The target is a YHS domain-containing protein from Flavobacteriaceae, possibly a single domain of it.

Target sequence: MISYNLQAQSINIKKVAIEGYDVVAYHKGQAIEGTNRLSVKIRDVFYHFSSIENKALFKKNPKKYLPKYGGFCAIGIAIYDGKYNIDPEDFLIDNGELYLFCPDQIDNWIADQENLKRKAEIEWLKMEEKETKK

Starting minibinder: SLAAHLLAQVPVHNPPMRRFPEELLARVERMSDEERRELAKKIVANRLRRATPEERAELLELVREHGEDPEEFVEYARRQQ

Computed backbone of the complex, before any changes:
């Protein structure tokens, strides 16, 4: 209960994707933070943008820019059976798709990319299927 | 090799990850020289994206120390943007 009121308010704050990083900027090769003054809400999640242009691009076609695997660590999905939080600075664009990674793991992904992508696709489908049956 | 050196620098944070890096390095040892060079170029290109000037200098010196041409790696990284 100590500091409970402060923690309770922070827990109830809106959910911001990718720690506020601009999802469109990744597709331009940049890991940069957006601003809450330029945002789009999809369901319960807010996406921040670093420019009016990027916000507009996202609104026009959100599916083009959204990260693979719900924005969780791709190598975590592939081989660690879990949804791990990412380092927003660690990303790859591959065939127009955005991949995000938990801290310090991106080089291992690069080194085994085709095998890990195949595993991640299989494991992600299993996770989505399990959640659909709830 | 440069690729093996780069991958050996990746920290191990979880128990299952320790076995995976060992298996990955063993597979890299079985790669051809050209496959290892291409892998090293991909790793270096990604690290250069975030590198400070000091980190960039250290990384390119490592490339040179392994007998590779740093300018070739910089050009590869530029084309990936």
């Amino acid at each position: 209960m100590i500091s409970y009121n402060l923690q309770a308010q922070s827990i109830n704050i809106k959910k911001v994707a990718i720690e506020g990083y601009d999802v469109v900027a990744y597709h331009k090769g940049q890991a940069i933070e957006g601003t809450n003054r330029l945002s789009v809400k999809i369901r319960d999640v807010f996406y921040h943008f670093s420019s009016i242009e990027n916000k507009a691009l996202f609104k026009k076609n959100p599916k083009k820019y959204l990260p693979k695997y719900g924005g969780f660590c791709a190598i975590g999905i592939a081989i660690y059976d879990g949804k791990y939080n990412i380092d927003p600075e660690d990303f790859l664009i591959d065939n127009g798709e955005l991949y995000l990674f938990c801290p310090d793991q991106i080089d291992n992904w690069i080194a085994d990319q085709e095998n890990l992508k195949r595993k991640a696709e299989i494991e992600w489908l299993k996770m989505e299927e399990k959640e659909t049956k709830k | 090799s440069l690729a093996a050196h780069l991958l050996a620098q990746v920290p191990v944070h979880n128990p299952p990850m320790r076995r995976f890096p060992e298996e990955l390095l063993a597979r890299v040892e079985r790669m051809s020289d050209e496959e290892r060079r291409e892998l090293a170029k991909k790793i270096v290109a990604n690290r250069l994206r975030r590198a400070t000037p000091e980190e960039r200098a250290e990384l390119l010196e490592l490339v040179r120390e392994h007998g590779e041409d740093p300018e070739e790696f910089v050009e590869y990284a530029r084309r990936q943007q």

All structures and binding effects described here were predicted by computer, and none was measured.

The first trial made the change F20H, and as a result some predicted affinity was lost. In the binder's second helix, Phe20 had rested against the target's Ile79, Asn108, Asp112 and Leu116. Histidine kept only Ile79, and the binder's Val10 also lost touch with the target's Asp107. A smaller, more polar ring probably covered this partly hydrophobic patch less well. The starting design remained the parent sequence.

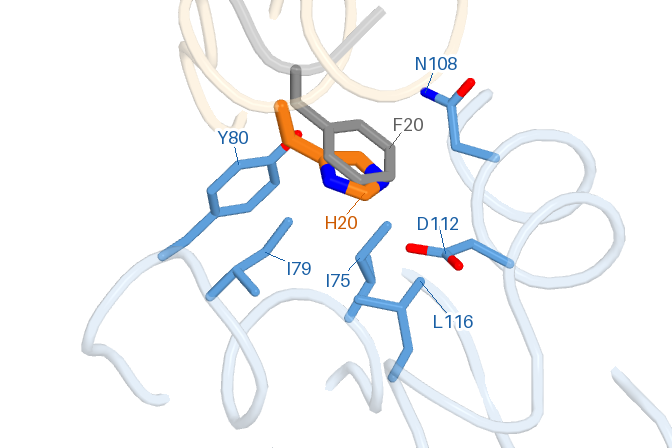
F20H near the target's Ile79, Asn108, Asp112 and Leu116, with the old side chain gray, the new one orange and target residues blue. Dashes in these pictures mark polar contacts in a single prediction; the text counts only contacts that most of the models share.

Think of I43K, in the binder's third helix, as a large downgrade to predicted binding. Ile43 had lain against the target's Asp107. Lysine might have been expected to pair with that acid, but the variant could not be placed reliably on the target. The position may need a compact nonpolar side chain more than a complementary charge. Ile43 stayed.

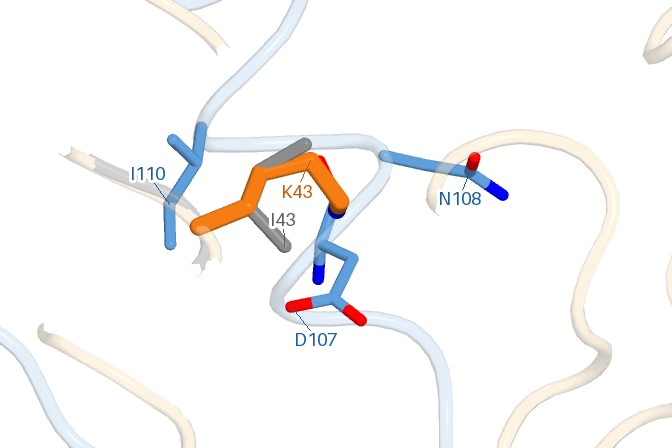
I43K laid onto the parent's pose, beside the target's Asp107, Asn108 and Ile110.

The binder with R47D fell far short of the parent sequence in predicted binding. Arg47, one helical turn further along, had formed a salt bridge with the target's Asp107. With aspartate there, no dependable model of the complex emerged, plausibly because an attraction had become a repulsion between like charges. The change was dropped.

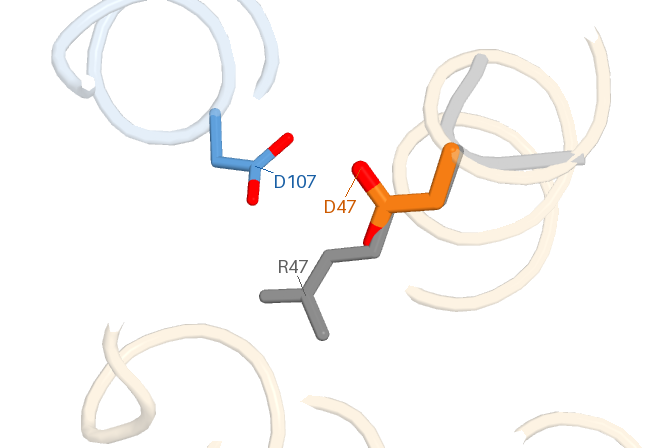
R47D laid onto the parent's pose, with the target's Asp107.

Relative to the parent sequence, R49M seemed to leave predicted complex formation about the same. Arg49, also in the third helix, had touched the target's Phe91 and hydrogen-bonded to the backbone of its Glu89. Methionine kept the Phe91 contact. The binder's Arg50 took over the backbone bond but lost other contacts, including a salt bridge to the target's Asp87. These shifts may have roughly balanced, and Arg49 was retained.

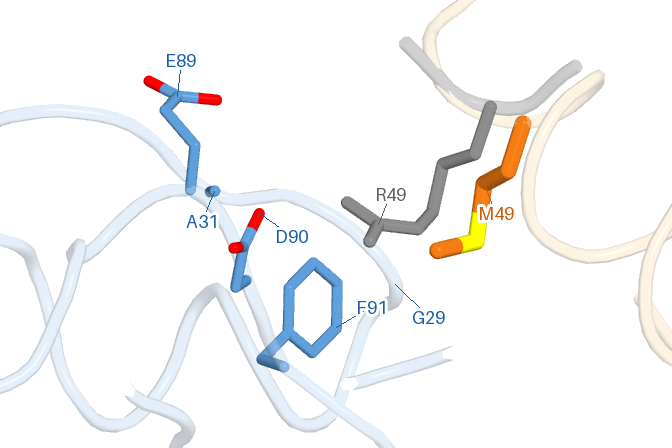
R49M with the target's Glu89, Asp90 and Phe91.

As a result of L39I, the binder gained predicted affinity. Leu39, in the third helix, had contacted the target's Ile110 and Ala111, whereas isoleucine touched only Ala111. The contacts therefore did not explain the gain, although isoleucine's branching close to the backbone may have fitted the space better. This variant became the parent sequence.

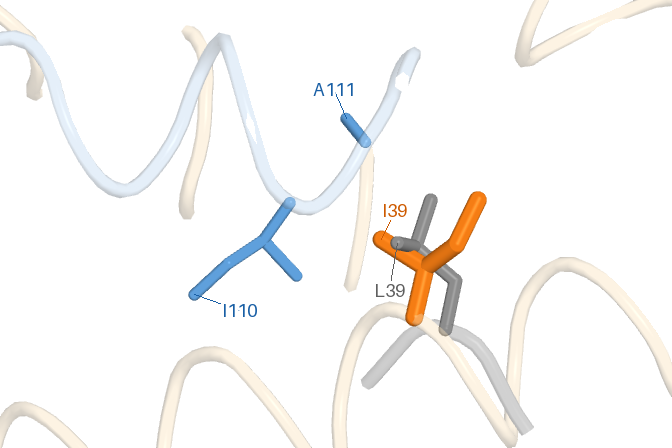
L39I against the target's Ile110 and Ala111.

Taken together, K42R and I43D amounted to a large downgrade in modelled binding. Both positions in the parent's third helix had leaned on the target's Ile110, and Ile43 also met its Asp107. The variant had no trustworthy bound arrangement. An acid beside Asp107 was a likely culprit, but neither change was tested alone. Both were discarded.

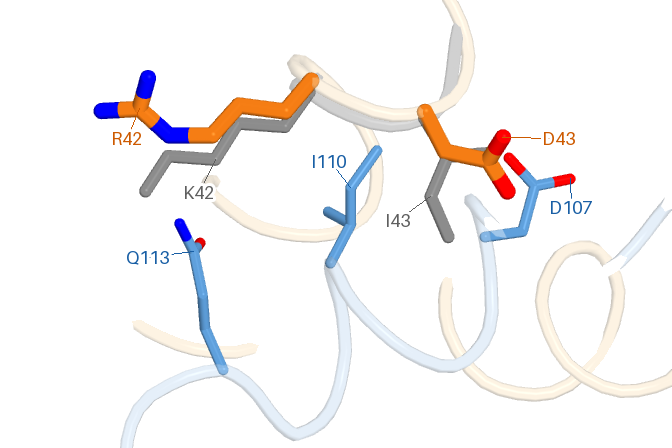
K42R and I43D laid onto the parent's pose, near the target's Asp107, Ile110 and Gln113.

The binder with R27K roughly matched the parent sequence in predicted binding. Arg27, in the second helix, had made a salt bridge with the target's Asp112. Lysine preserved it and also rested against that residue, suggesting that either positive side chain could serve. The parent kept its arginine.

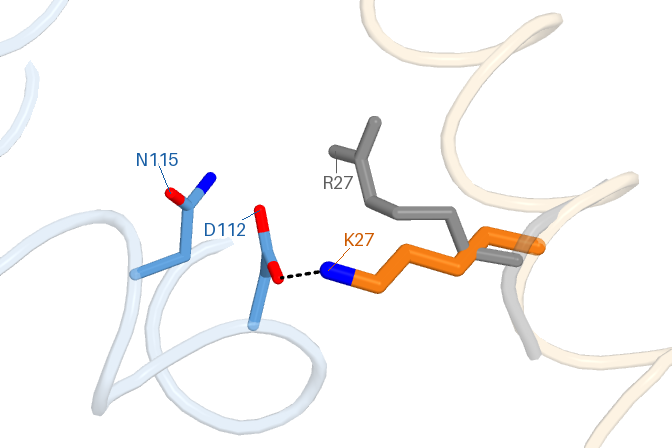
R27K with the target's Asp112 and Asn115.

Compared with the parent sequence, P16V was predicted to favor complex formation. Pro16, in the loop between the binder's first two helices, had made no lasting contact, and valine only grazed the target's Tyr80 and Tyr84. However, the binder's Met17 now reached Tyr84, and its Val10 reached the target's Asp104. Removing proline's backbone constraint may have let the loop settle more closely. Val16 was carried forward.

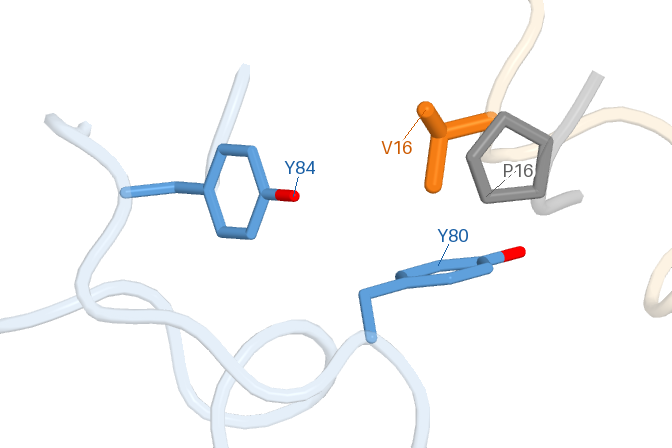
P16V near the target's Tyr80 and Tyr84.

When R27K was tried on this new parent sequence, predicted affinity was essentially neither gained nor lost. Lysine again reproduced arginine's salt bridge to the target's Asp112, so the altered loop had apparently not affected what this position needed. Arg27 stayed.

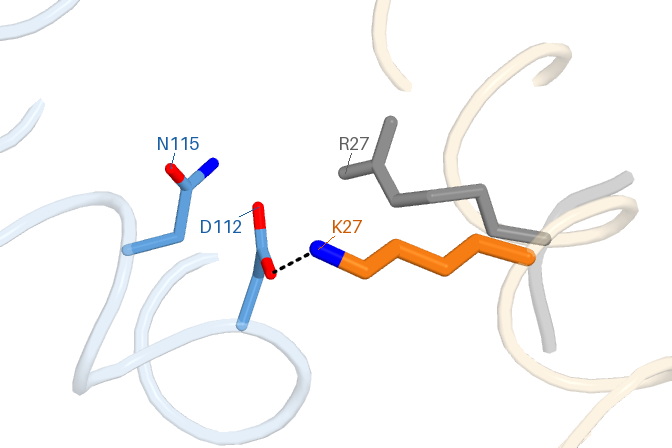
R27K in the Val16 binder, with the target's Asp112 and Asn115.

Think of the pair R27K and R49K as about neutral for predicted binding. The salt bridge from binder position 27 to the target's Asp112 survived, while Lys49 gave up the contact Arg49 had made with the target's Phe91. Alongside the earlier methionine result, this suggested that position 49 was fairly tolerant. Neither change was adopted.

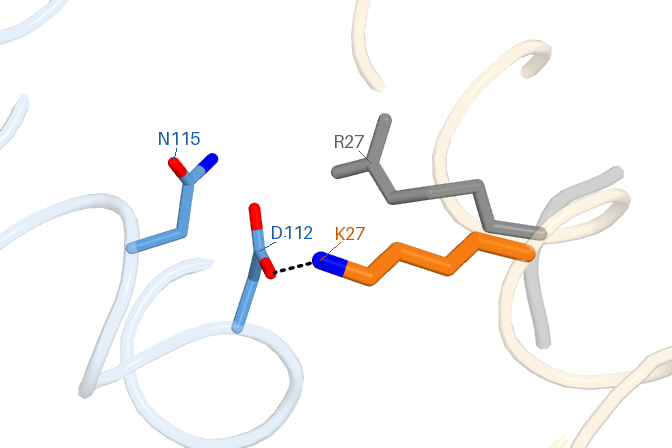
R27K, from the variant also carrying R49K, with the target's Asp112 and Asn115.

The binder with V16M and R47K was predicted to outbind the parent sequence. Lys47 maintained arginine's salt bridge to the target's Asp107. Met16 had no persistent contact, losing valine's light touch on the target's Tyr80 and Tyr84, and the binder's Val10 parted from the target's Asp104 and Asp107. The contacts offered no explanation, and this trial alone could not apportion credit. Both changes entered the parent sequence.

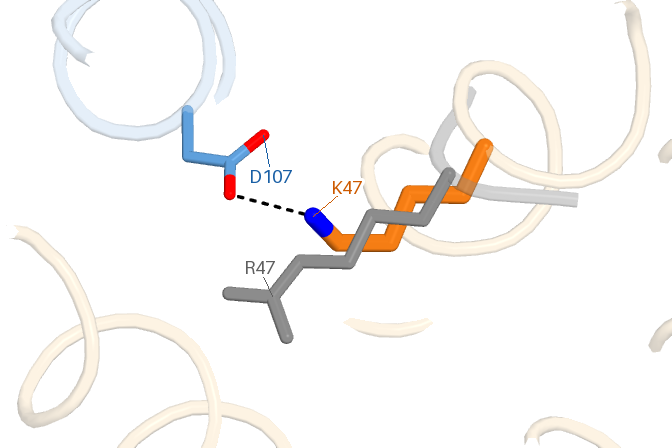
R47K, from the variant also carrying V16M, with the target's Asp107.

Relative to that parent, F20H combined with I39L seemed to strongly disfavor complex formation in the models. His20 kept the target's Ile79, lost Leu116, and gained contact with Asn108 and a hydrogen bond to Asp112. Leu39 touched the target's Ala111 just as isoleucine had, but the binder's Ile43 lost the target's Ile110. Either change could have contributed, and neither was kept.

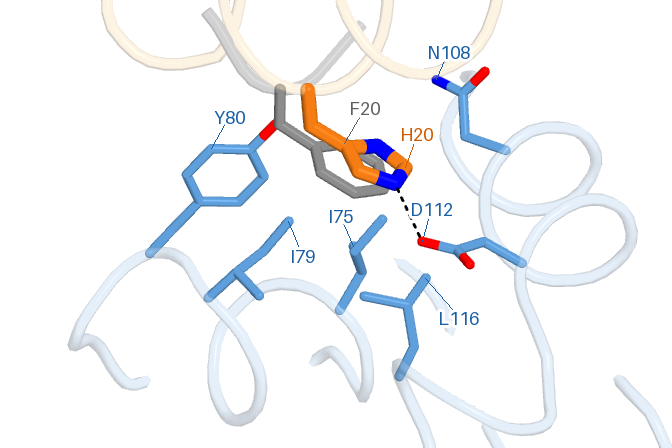
F20H, from the variant also carrying I39L, among the target's Ile79, Asn108, Asp112 and Leu116.

As a result of I39L alone, much predicted affinity was lost. This reversion could thus have accounted for much of the preceding drop. Both side chains touched the target's Ala111, so the contacts again gave no reason. Still, swaps in both directions had now favored isoleucine, hinting that shape mattered even between isomers. Ile39 stayed.

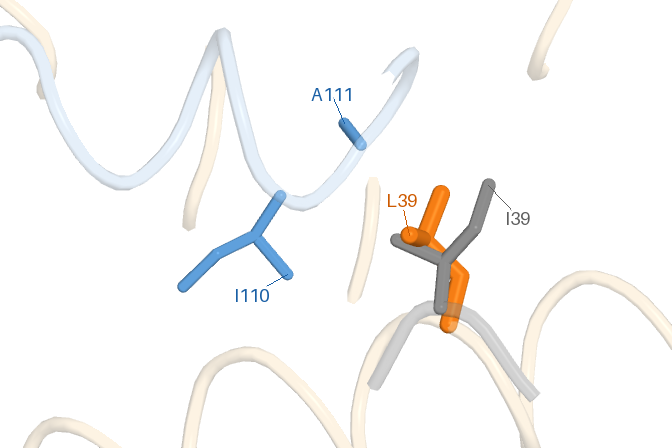
I39L beside the target's Ile110 and Ala111.

The reversion M16V was a downgrade to predicted binding. Valine brushed the target's Tyr80, where methionine had held no regular contact. Because Lys47 was unchanged, this trial showed that methionine itself was preferred, perhaps through an effect on the loop's shape that the contacts did not reveal. Met16 was retained.

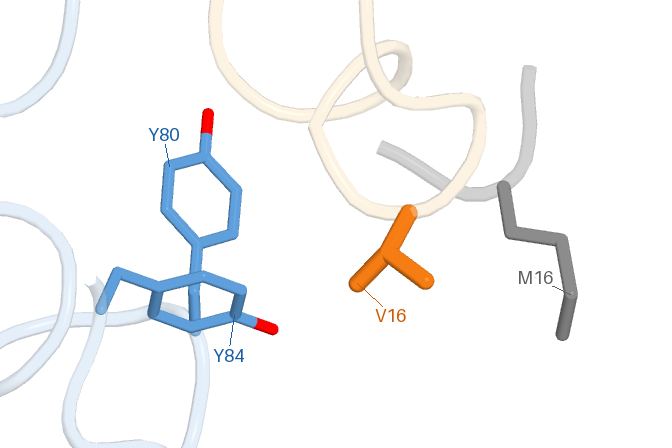
M16V near the target's Tyr80 and Tyr84.

The binder with F20H alone underperformed the parent sequence in predicted binding. Phe20 had bridged the target's Ile79 and Leu116. Histidine again traded Leu116 for contact with Asn108 and a hydrogen bond to Asp112. The new bond apparently did not repay the lost hydrophobic contact, a useful caution against judging a change by its hydrogen bonds. The parent was unchanged.

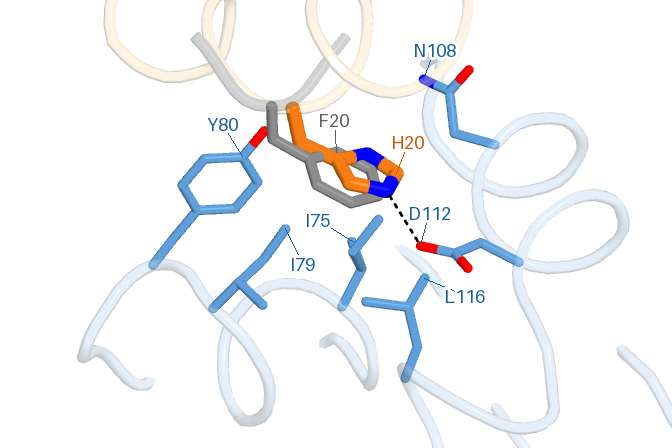
F20H with the target's Ile79, Asn108, Asp112 and Leu116.

Relative to the parent sequence, F20L was predicted to strongly disfavor complex formation. Leucine touched the target's Ile75, Ile79 and Asn108 but missed Leu116. The binder's Met17 also lost the target's Tyr84, and the hydrogen bond to the target's Glu89 backbone passed from Arg50 to Arg49. Hydrophobicity alone seemed insufficient: every replacement had lost Leu116, suggesting a need for phenylalanine's broad ring and reach. Phe20 stayed.

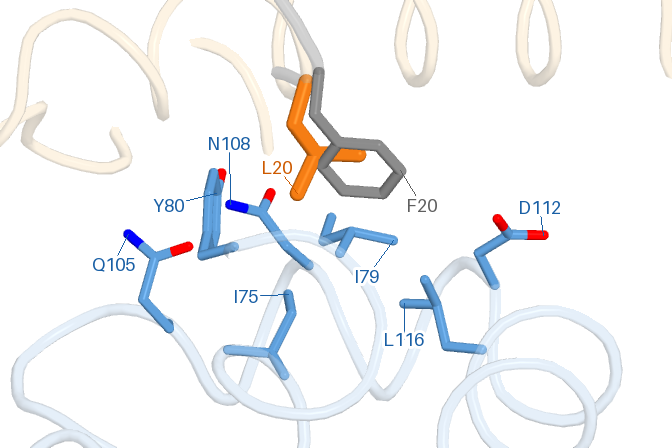
F20L among the target's Ile75, Ile79, Asn108 and Leu116.

As a result of N46K, predicted affinity fell sharply. Asn46, in the third helix, had sat against the target's Ile110. Lysine instead extended to the target's Leu92 and hydrogen-bonded to its Phe91 backbone. Elsewhere, the binder's Pro11 gained a backbone hydrogen bond to the target's Gln105, but Met17 lost Tyr84 and Arg50 lost its bond to the Glu89 backbone. The longer side chain may have nudged the binder out of its preferred seating. Asn46 was kept.

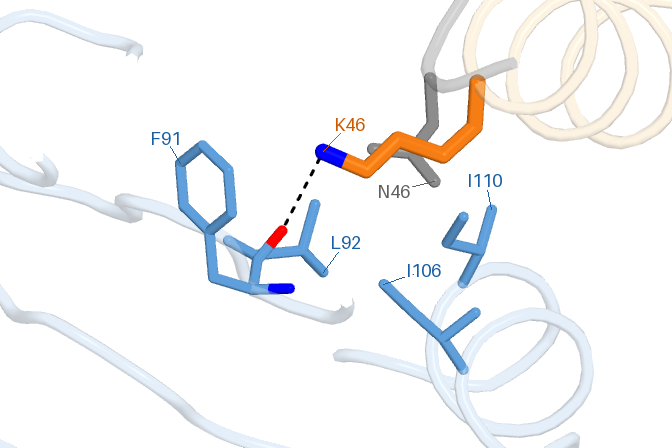
N46K with the target's Phe91, Leu92, Ile106 and Ile110.

The best design overall came from the trial combining V16M and R47K. It differed from the start by P16M, L39I and R47K, had a confidently modelled interface, and was predicted to bind far better.

Final sequence: SLAAHLLAQVPVHNPMMRRFPEELLARVERMSDEERREIAKKIVANKLRRATPEERAELLELVREHGEDPEEFVEYARRQQ

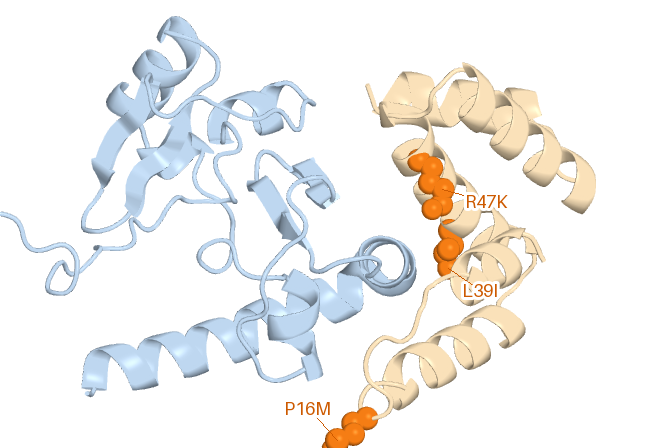
The whole final complex, with the target pale blue, the binder pale orange and the side chains that differ from the start as orange spheres.

For this target, the predictions favored nonpolar contacts combined with positive charges facing its acids. The binder's Phe20 spanned the target's Ile79 and Leu116, Ile39 met Ala111, and Ile43 and the short Asn46 lay against Ile110. Either arginine or lysine suited binder position 27, opposite Asp112, and position 47, opposite Asp107. In the loop, the models preferred methionine at position 16, beside the Met17 that contacted the target's Tyr80 and Tyr84, while position 49 tolerated methionine or lysine. The binder's Leu7, His13, Leu24 and Arg50 also sat in the interface, but were never varied. The predictions argued against histidine or leucine at binder position 20, leucine at 39, charge at 43, lysine at 46 and an acid at 47.